# Fitting an antibody to a YdhG-like protein

The surface this antibody covers is a set of strands with aromatic side chains, bordered by a helix and by loops rich in lysine, arginine and histidine. It belongs to a YdhG-like domain-containing protein from Alphaproteobacteria.

Target sequence: MDFATAEQIGAMIEEIVAAAAPSAKGRAMYGGRVFEMEAGNPKTLFAGFFVYDGHASLEFSHGARFEDPAGHLEGKGKHRRHVKLRTAEDVEAKDVAGFMAQAVRLATEPA

Starting antibody Fv: VH: QVQLVQSGAEVKKPGASVKVSCKAFGYTFLFYAIHWVRQAPGQGLEWVGWINSNSGETNYAQKFQGRVTMTRDTSISTAYMELSRLRSDDTAVYYCARLGYGEEAEDIWGQGTMVTVSS VL: DIQMTQSPSSVSASVGDRVTIACRASESIFENLNWYQQRPGKAPQLLIYAVDLLASGVPSRFSGSGSGTDFTLTINSLQPEDFATYYCQQGFDLPITFGGGTKLEIK

This is the structural model for those sequences.
């Protein structure tokens, strides 16, 4: 994927996070960005955005608990799932806003 | 092939500085951070810090604050680590690495650069 | 800083044995635990990520388990090429930290 597309997708993700969780904060982590419900508290990390040569990946800490009737989530972990994004159109087509709302809801639930 | 190639071994005196280079091949340098990890002879692995290849933003382990500077040149896909005011316990192999995270974790490690600090 | 404690520091075993290596984090790191293999004179290689996911090309005799603070690497049916040092590593919080290593020696 080209750099301009990756930046466009990243900006769309930032807007979706801001809408779903206005108090959440993003920070750099490895080669990407992670989003925490409480700034500087890694225990509250609920999502992460990473760019690769062929796609971007939006990872969700509790994605295994999501409703995903269209089958957009990928991953083999006990709790983590991700969605692969190759174009800006994928953000809507793969229901990123819906997954983000679920991620925020789960991150704000009592343990 | 995807790889990280580091500059050659260095021998330095205490008080000097060293600058190690790390050139990326076979992947888009801008998309991945470069981490620096060192290993003293017979010892374990110690994280020094990382640099965002795109923005140039850095994060250093507290132990190295004020002595390490990480930079990159995106035009030649190369990261650098400079360590100043060297002392004998800085003797180590210094690795650059593209460390993975999450479901798509794929690591690429450089071959390592031996830095020897001796009187 | 999150401290990673490995045990044992070394283990001697025979080809075909089952070997278990433990790693403990000083605080919960959830599933942000990786395992590395380092052969003498070589850079570390990622073996397992996210606790139990095998890196590309890693044989199925390697497995990981655990969560929170306590993690385990298991090698079923040890092979001669498994002679190496193994490190756990947390990627939950900065600074990234590694365990002290476990040297696997074959009898």
């Amino acid at each position: 994927m080209d750099f301009a597309t990756a930046e466009q997708i990243g900006a769309m993700i930032e807007e979706i996070v801001a809408a779903a969780a206005p108090s959440a904060k993003g920070r750099a982590m490895y080669g990407g960005r992670v989003f925490e419900m409480e700034a500087g508290n890694p225990k509250t990390l609920f999502a992460g955005f990473f760019v690769y040569d062929g796609h971007a990946s939006l990872e969700f800490s509790h994605g295994a608990r999501f409703e995903d009737p269209a089958g957009h989530l990928e991953g083999k972990g006990k709790h983590r799932r991700h969605v692969k994004l190759r174009t800006a159109e994928d953000v809507e087509a793969k229901d990123v806003a819906g997954f983000m709302a679920q991620a925020v809801r789960l991150a704000t639930e009592p343990a | 092939q995807v790889q990280l190639v580091q500059s050659g071994a260095e021998v330095k005196k205490p008080g000097a500085s060293v600058k190690v280079s790390c050139k990326a091949f076979g992947y888009t340098f801008l998309f991945y951070a470069i981490h620096w990890v060192r290993q003293a002879p017979g010892q374990g692995l110690e994280w020094v810090g990382w640099i965002n290849s795109n923005s140039g933003e850095t994060n250093y382990a507290q132990k190295f604050q004020g002595r390490v500077t990480m930079t990159r040149d995106t035009s030649i896909s190369t990261a650098y680590m400079e360590l100043s005011r060297l002392r004998s316990d800085d003797t180590a192999v210094y690795y650059c690495a593209r460390l993975g995270y999450g479901e798509e974790a794929e690591d690429i490690w450089g071959q390592g650069t031996m830095v020897t600090v001796s009187s | 800083d999150i401290q990673m404690t490995q045990s044992p520091s070394s283990v001697s075993a025979s080809v075909g044995d089952r070997v278990t290596i433990a790693c403990r984090a000083s605080e919960s790191i959830f599933e942000n635990l990786n395992w590395y293999q380092q052969r003498p004179g070589k850079a570390p290689q990622l073996l397992i990520y996210a606790v139990d996911l095998l890196a590309s090309g890693v044989p199925s005799r390697f497995s990981g388990s655990g969560s929170g603070t306590d993690f385990t690497l298991t090698i079923n049916s040890l092979q001669p090429e498994d002679f190496a040092t193994y490190y756990c590593q947390q990627g939950f919080d900065l600074p990234i930290t590694f365990g002290g290593g476990t040297k696997l020696e074959i009898k």

Structures and binding outcomes alike are computed, not measured, and reflect how a prediction model rates each variant's interface. Antibody residues are marked VH or VL, and numbering runs sequentially along each chain. Each design is built on and compared with the working design, the best so far.

## 1. VH His35 to Val, VL Gly91 to Tyr

Q: VH His35 grazes target Tyr30, and VL Gly91 grazes target Met29 and Tyr30. What happens when they become Val and Tyr, respectively?

A: Predicted affinity is lower, so the starting antibody remains the working design. No reliable pose emerges to show which change is responsible.

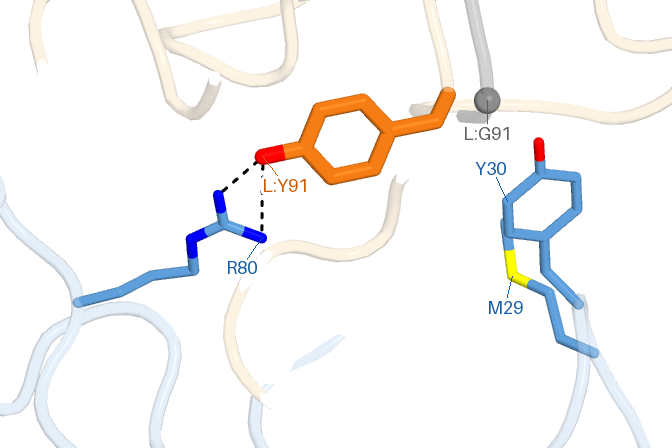
VL Gly91 to Tyr, with the old residue in gray, the new in orange, and target Met29, Tyr30 and Arg80 in blue. Dashes in these pictures mark polar contacts in a single prediction; only those that persist from model to model count as bonds in the text.

## 2. VL Phe92 to Tyr

Q: VL Phe92 rests against target Pro42 and Lys43. How does Tyr compare?

A: The predicted effect is negative, and Phe stays. The added hydroxyl may be unwelcome in a nonpolar contact, but the pose is too uncertain to check.

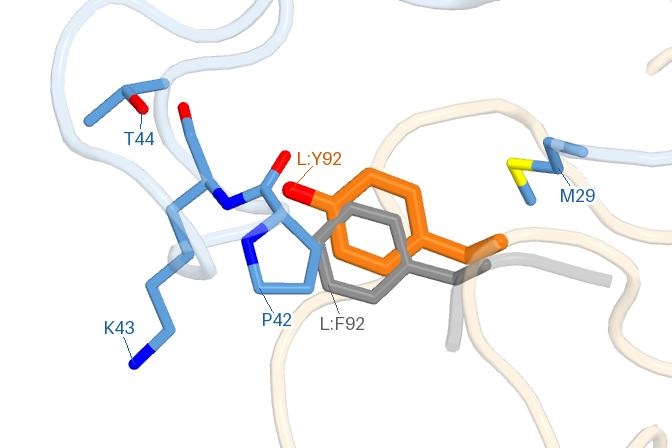
VL Phe92 to Tyr, with target Met29, Pro42, Lys43 and Thr44.

## 3. VH Tyr101 to Leu, VL Gly91 to Trp

Q: VH Tyr101 lies against target Tyr30 and Phe50, while VL Gly91 skims target Met29 and Tyr30. What do Leu and Trp do in their places?

A: Predicted affinity is about the same, and neither is kept. Leu touches target Met29, Tyr30 and Phe50, and its backbone hydrogen-bonds to target Tyr52. Trp only brushes target Met29 and Arg80. Leu seems able to supply the packing of the ring it replaces.

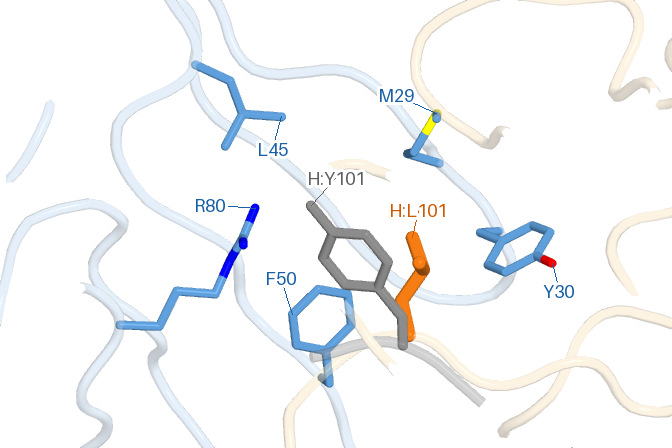
VH Tyr101 to Leu, with target Met29, Tyr30 and Phe50.

## 4. VH Glu57 to Lys

Q: VH Glu57, in CDR-H2, just reaches target Ala28. What follows from reversing its charge with Lys?

A: Lower predicted affinity follows, and the change is dropped. The variant has no dependable pose, and the faint original contact does not explain the loss.

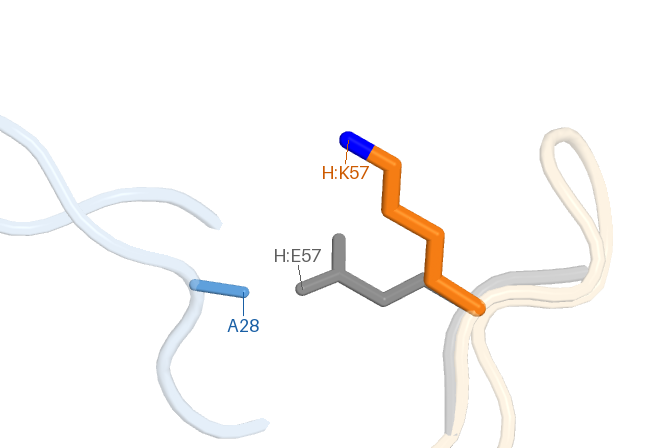
VH Glu57 to Lys, laid onto the earlier design's pose beside target Ala28.

## 5. VL Asp93 to Tyr

Q: VL Asp93, in CDR-L3, sits against target Pro42. How does Tyr fare there?

A: The predicted effect is positive, making this the working design. Tyr keeps the contact, and VH Tyr101 now reaches target Met29. An aromatic face probably suits proline's nonpolar ring better than a carboxylate does.

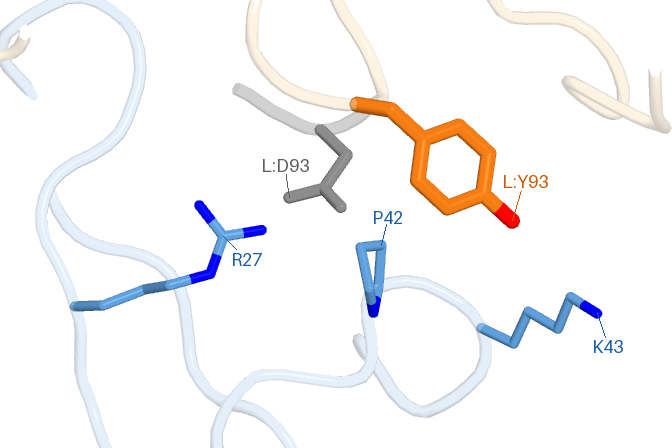
VL Asp93 to Tyr, with target Arg27, Pro42 and Lys43.

## 6. VH Tyr32 to Asn, VL Phe92 to Val

Q: VH Tyr32 touches target Tyr52 and hydrogen-bonds to the backbone of target Asp53, while VL Phe92 meets target Pro42. What if they shrink to Asn and Val?

A: The predicted effect is neutral, and both rings stay. Asn hydrogen-bonds to the backbone of target Val51. The new Val still meets target Pro42, and its backbone bonds to target Arg27. These gains may offset the losses, which include a hydrogen bond from VH Thr28 to target Asp53.

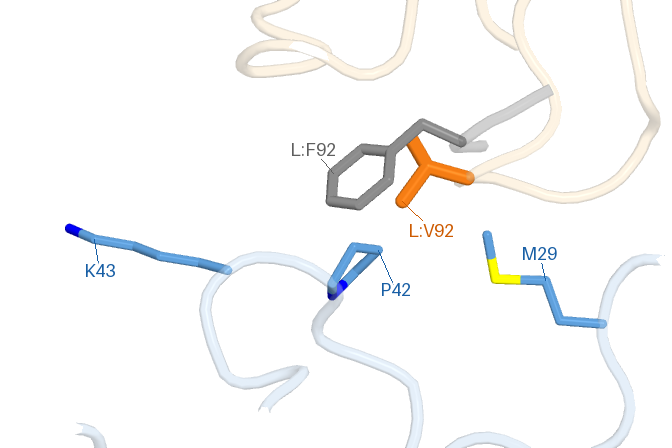
VL Phe92 to Val, with target Met29, Pro42 and Lys43.

## 7. VH Leu99 to Arg, VL Leu53 to Trp

Q: VH Leu99 leans on target Tyr30, and VL Leu53 on target Lys76. What comes of changing them to Arg and Trp?

A: Predicted affinity is lower, so both leucines remain. The new side chains keep the same partners, but despite added contacts elsewhere, VH Glu103 loses its backbone hydrogen bond to target Glu59. Extra bulk or charge may disturb CDR-H3, though neither change can be singled out.

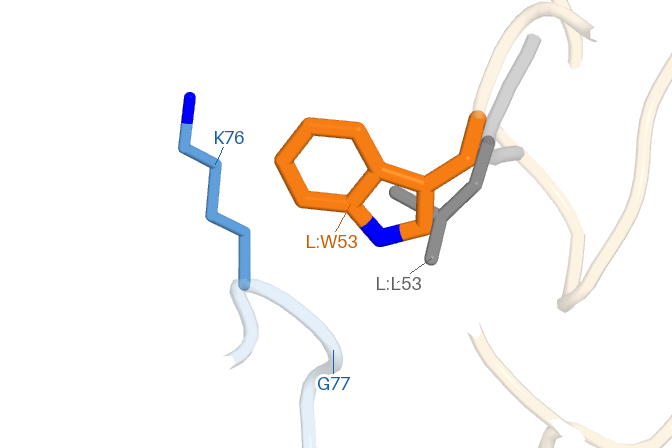
VL Leu53 to Trp, with target Lys76 and Gly77.

## 8. VH Asn52 to Phe, VH Asn54 to Phe

Q: In CDR-H2, VH Asn52 brushes target Gly31 and VH Asn54 contacts target Phe3. What if both become Phe?

A: Predicted affinity hardly moves, and the pair is set aside. The rings settle against those same target residues, perhaps adding too little buried surface to matter.

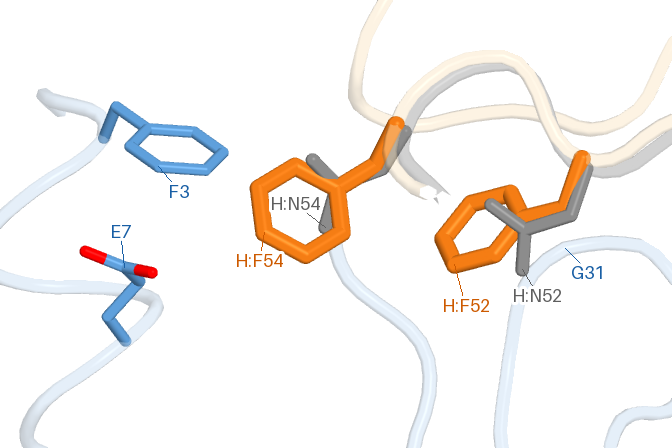
VH Asn52 to Phe and Asn54 to Phe, with target Phe3, Glu7 and Gly31.

## 9. VH Ser53 to Gly, VL Ile96 to Leu

Q: VH Ser53 has no consistent target contact, while VL Ile96 touches target Tyr30. How do Gly and Leu compare?

A: Predicted affinity is higher, and both join the working design. Gly likewise lacks a steady partner, and Leu still touches target Tyr30. VH Trp50 gains contact with target Met29, while VH Tyr101 loses a hydrogen bond to target Arg80. The contacts neither explain the gain nor assign it to one change.

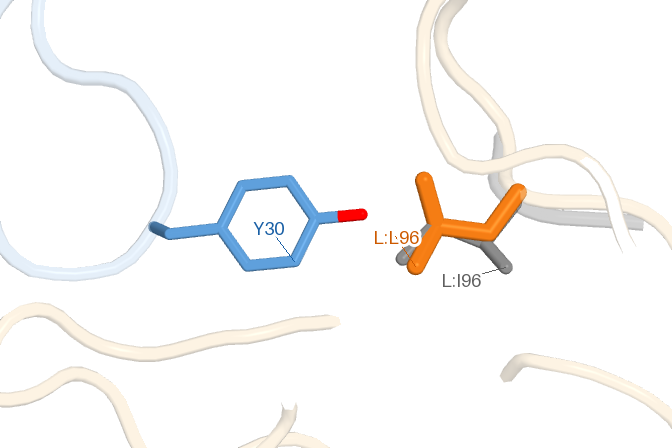
VL Ile96 to Leu, with target Tyr30.

## 10. VL Asn32 to Asp

Q: VL Asn32, in CDR-L1, hydrogen-bonds to target Arg80. What does Asp do here?

A: The predicted effect is strongly positive, and Asp is carried forward. The hydrogen bond becomes a salt bridge, and new hydrogen bonds link VH Asn52 to the backbone of target Gly31 and VH Glu103 to target His82. The likely advantage is a charge complementary to arginine with almost no change in shape.

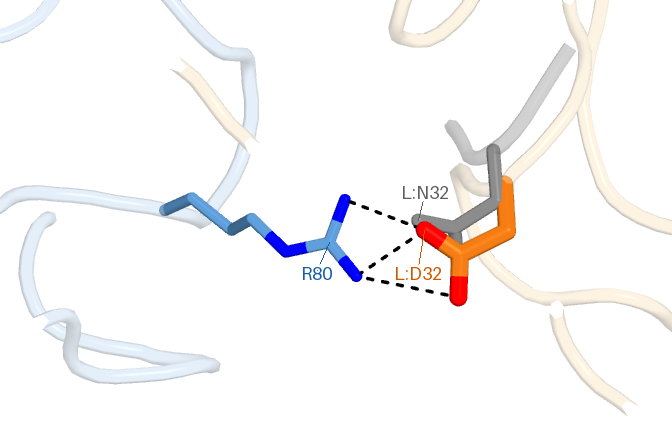
VL Asn32 to Asp, with target Arg80.

## 11. VL Tyr93 to Gln

Q: VL Tyr93 lies against target Pro42. What happens with Gln?

A: Predicted affinity is lower, and Tyr stays. Gln reaches the proline too, as Asp does in the starting antibody, suggesting that a broad ring offers something these polar side chains cannot.

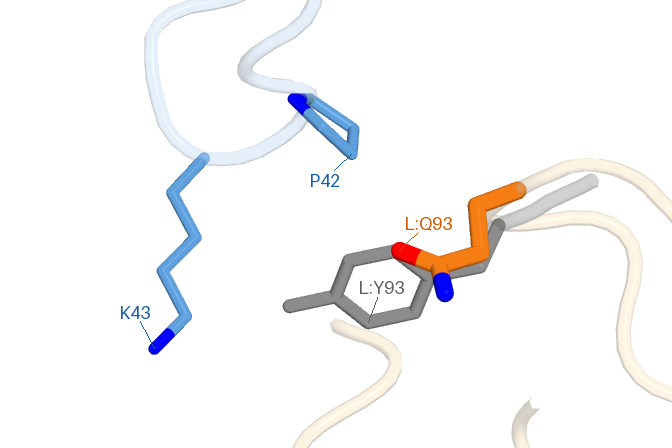
VL Tyr93 to Gln, with target Pro42 and Lys43.

## 12. VL Leu53 to Arg

Q: VL Leu53, in CDR-L2, rests on target Lys76. How does Arg fare?

A: With Arg, predicted affinity is much lower, so Leu remains. Arg still touches the lysine, probably bringing like charges too close. Elsewhere, VH Glu103 loses its hydrogen bond to target His82, and VL Phe30 parts from target Ser61.

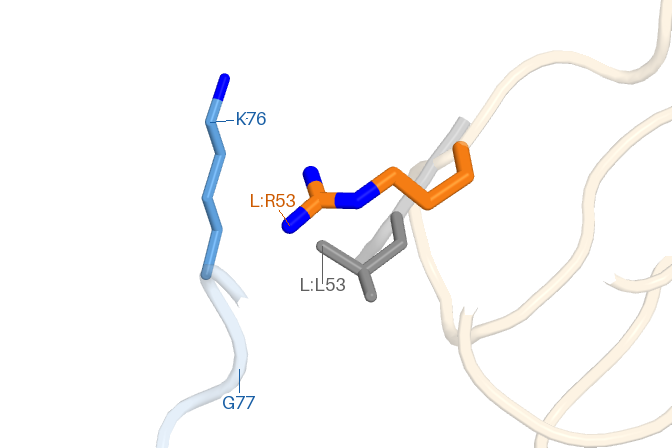
VL Leu53 to Arg, with target Lys76 and Gly77.

## 13. VH Tyr101 to Phe

Q: VH Tyr101, in CDR-H3, nestles among target Met29, Tyr30 and Phe50. What if it becomes Phe, losing its hydroxyl?

A: Predicted affinity is essentially unchanged, and the working design keeps Tyr. Phe holds the same partners. Together with Leu in design 3, this suggests that the position mainly supplies hydrophobic packing.

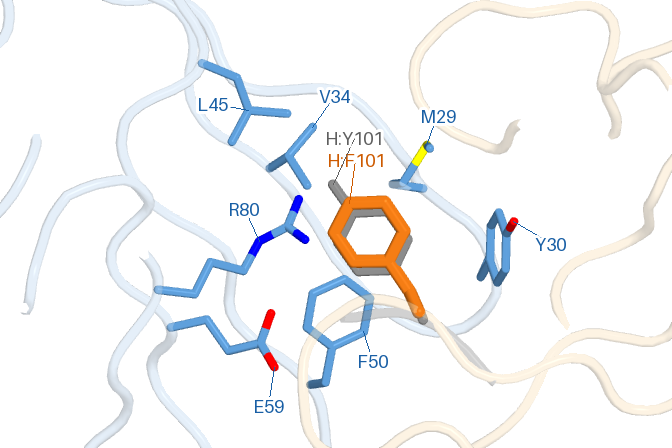
VH Tyr101 to Phe, with target Met29, Tyr30 and Phe50.

## 14. VL Leu96 to Asp

Q: VL Leu96 now makes only glancing contact with target Tyr30. What is the effect of Asp?

A: The predicted effect is neutral, so Leu stays. Asp both lies against that tyrosine and hydrogen-bonds to it, which may roughly repay the cost of drawing a charge out of water.

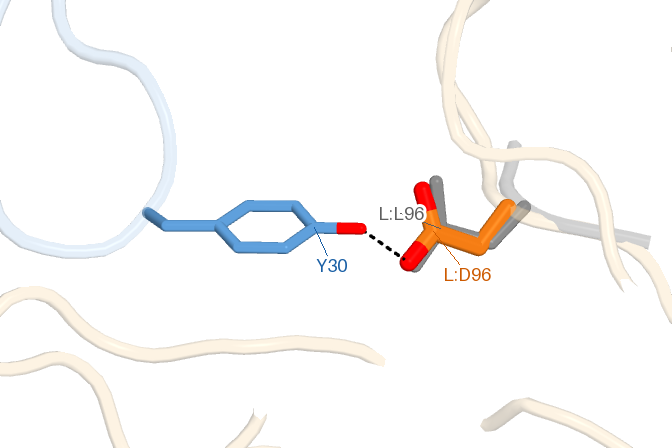
VL Leu96 to Asp, with target Tyr30.

## 15. VH Thr28 to Val

Q: VH Thr28, in CDR-H1, hydrogen-bonds to target Asp53 through both backbone and side chain. How does the similarly shaped Val compare?

A: The predicted effect is strongly negative, and Thr is retained. Val keeps the backbone bond but offers the carboxylate only a nonpolar surface, so the missing hydroxyl is the likely cause. VH Asn52 also loses its hydrogen bonds to the backbone of target Tyr30 and Gly31.

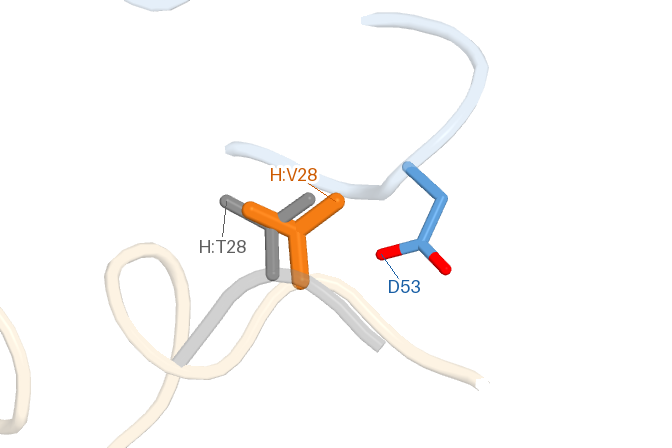
VH Thr28 to Val, with target Asp53.

## 16. VH Phe31 to Met

Q: VH Phe31 spans target Met1, Phe3, Val51, Tyr52 and Asp53. What happens when Met takes its place?

A: Predicted affinity is far lower, and Phe stays. Met reaches only target Phe3 and Val51. VH Thr28 loses its hydrogen bonds to target Asp53, which now forms a salt bridge with VH Arg98. The rigid ring probably both fills this patch and positions CDR-H1.

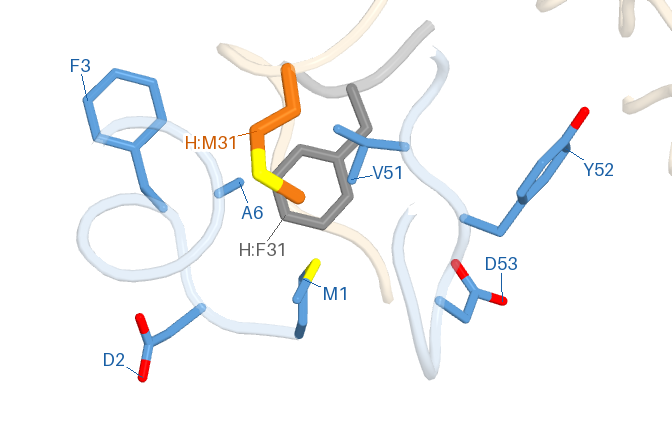
VH Phe31 to Met, with target Met1, Phe3, Val51, Tyr52 and Asp53.

## What this target wants from a binder

Design 10 is the best overall, with a confidently modelled interface and far higher predicted affinity than the start. It carries VH Ser53 to Gly, VL Asn32 to Asp, VL Asp93 to Tyr and VL Ile96 to Leu.

Final sequence: VH: QVQLVQSGAEVKKPGASVKVSCKAFGYTFLFYAIHWVRQAPGQGLEWVGWINGNSGETNYAQKFQGRVTMTRDTSISTAYMELSRLRSDDTAVYYCARLGYGEEAEDIWGQGTMVTVSS VL: DIQMTQSPSSVSASVGDRVTIACRASESIFEDLNWYQQRPGKAPQLLIYAVDLLASGVPSRFSGSGSGTDFTLTINSLQPEDFATYYCQQGFYLPLTFGGGTKLEIK

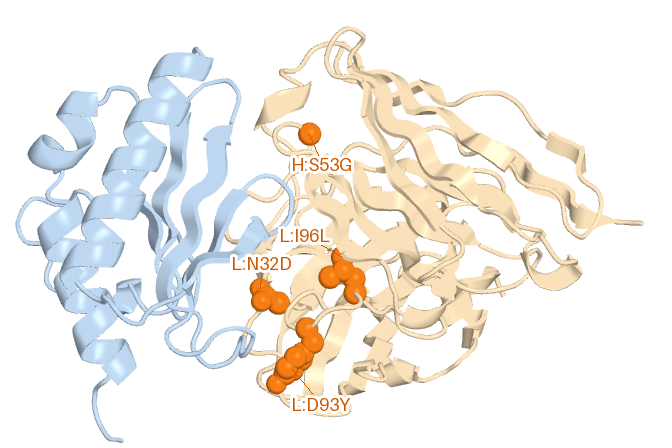
The whole final complex, with the target in pale blue, the antibody in pale orange and side chains that differ from the start as orange spheres.

The predictions favor acidic side chains facing the target's basic residues, most clearly VL Asp32 against target Arg80. VH Glu103 bonds to the backbone of target Lys76 and Gly77, and VH Glu104 pairs with target Lys84, though neither glutamate is varied here. In CDR-H1, they favor the hydroxyl of VH Thr28 at target Asp53 and the ring of VH Phe31 against target Phe3 and Val51. Around target Pro42, they prefer an aromatic ring at VL 93 and appear to want a nonpolar residue at VL 92.

There is more freedom around target Tyr30, where VH 101 accepts Tyr or Phe and VL 96 accepts Leu or Asp. The largest predicted losses come from placing Arg at VL 53 beside target Lys76, removing the hydroxyl of VH Thr28, and trading VH Phe31 for flexible Met. The predictions also disfavor Tyr at VL 92 and Lys at VH 57, for less certain reasons.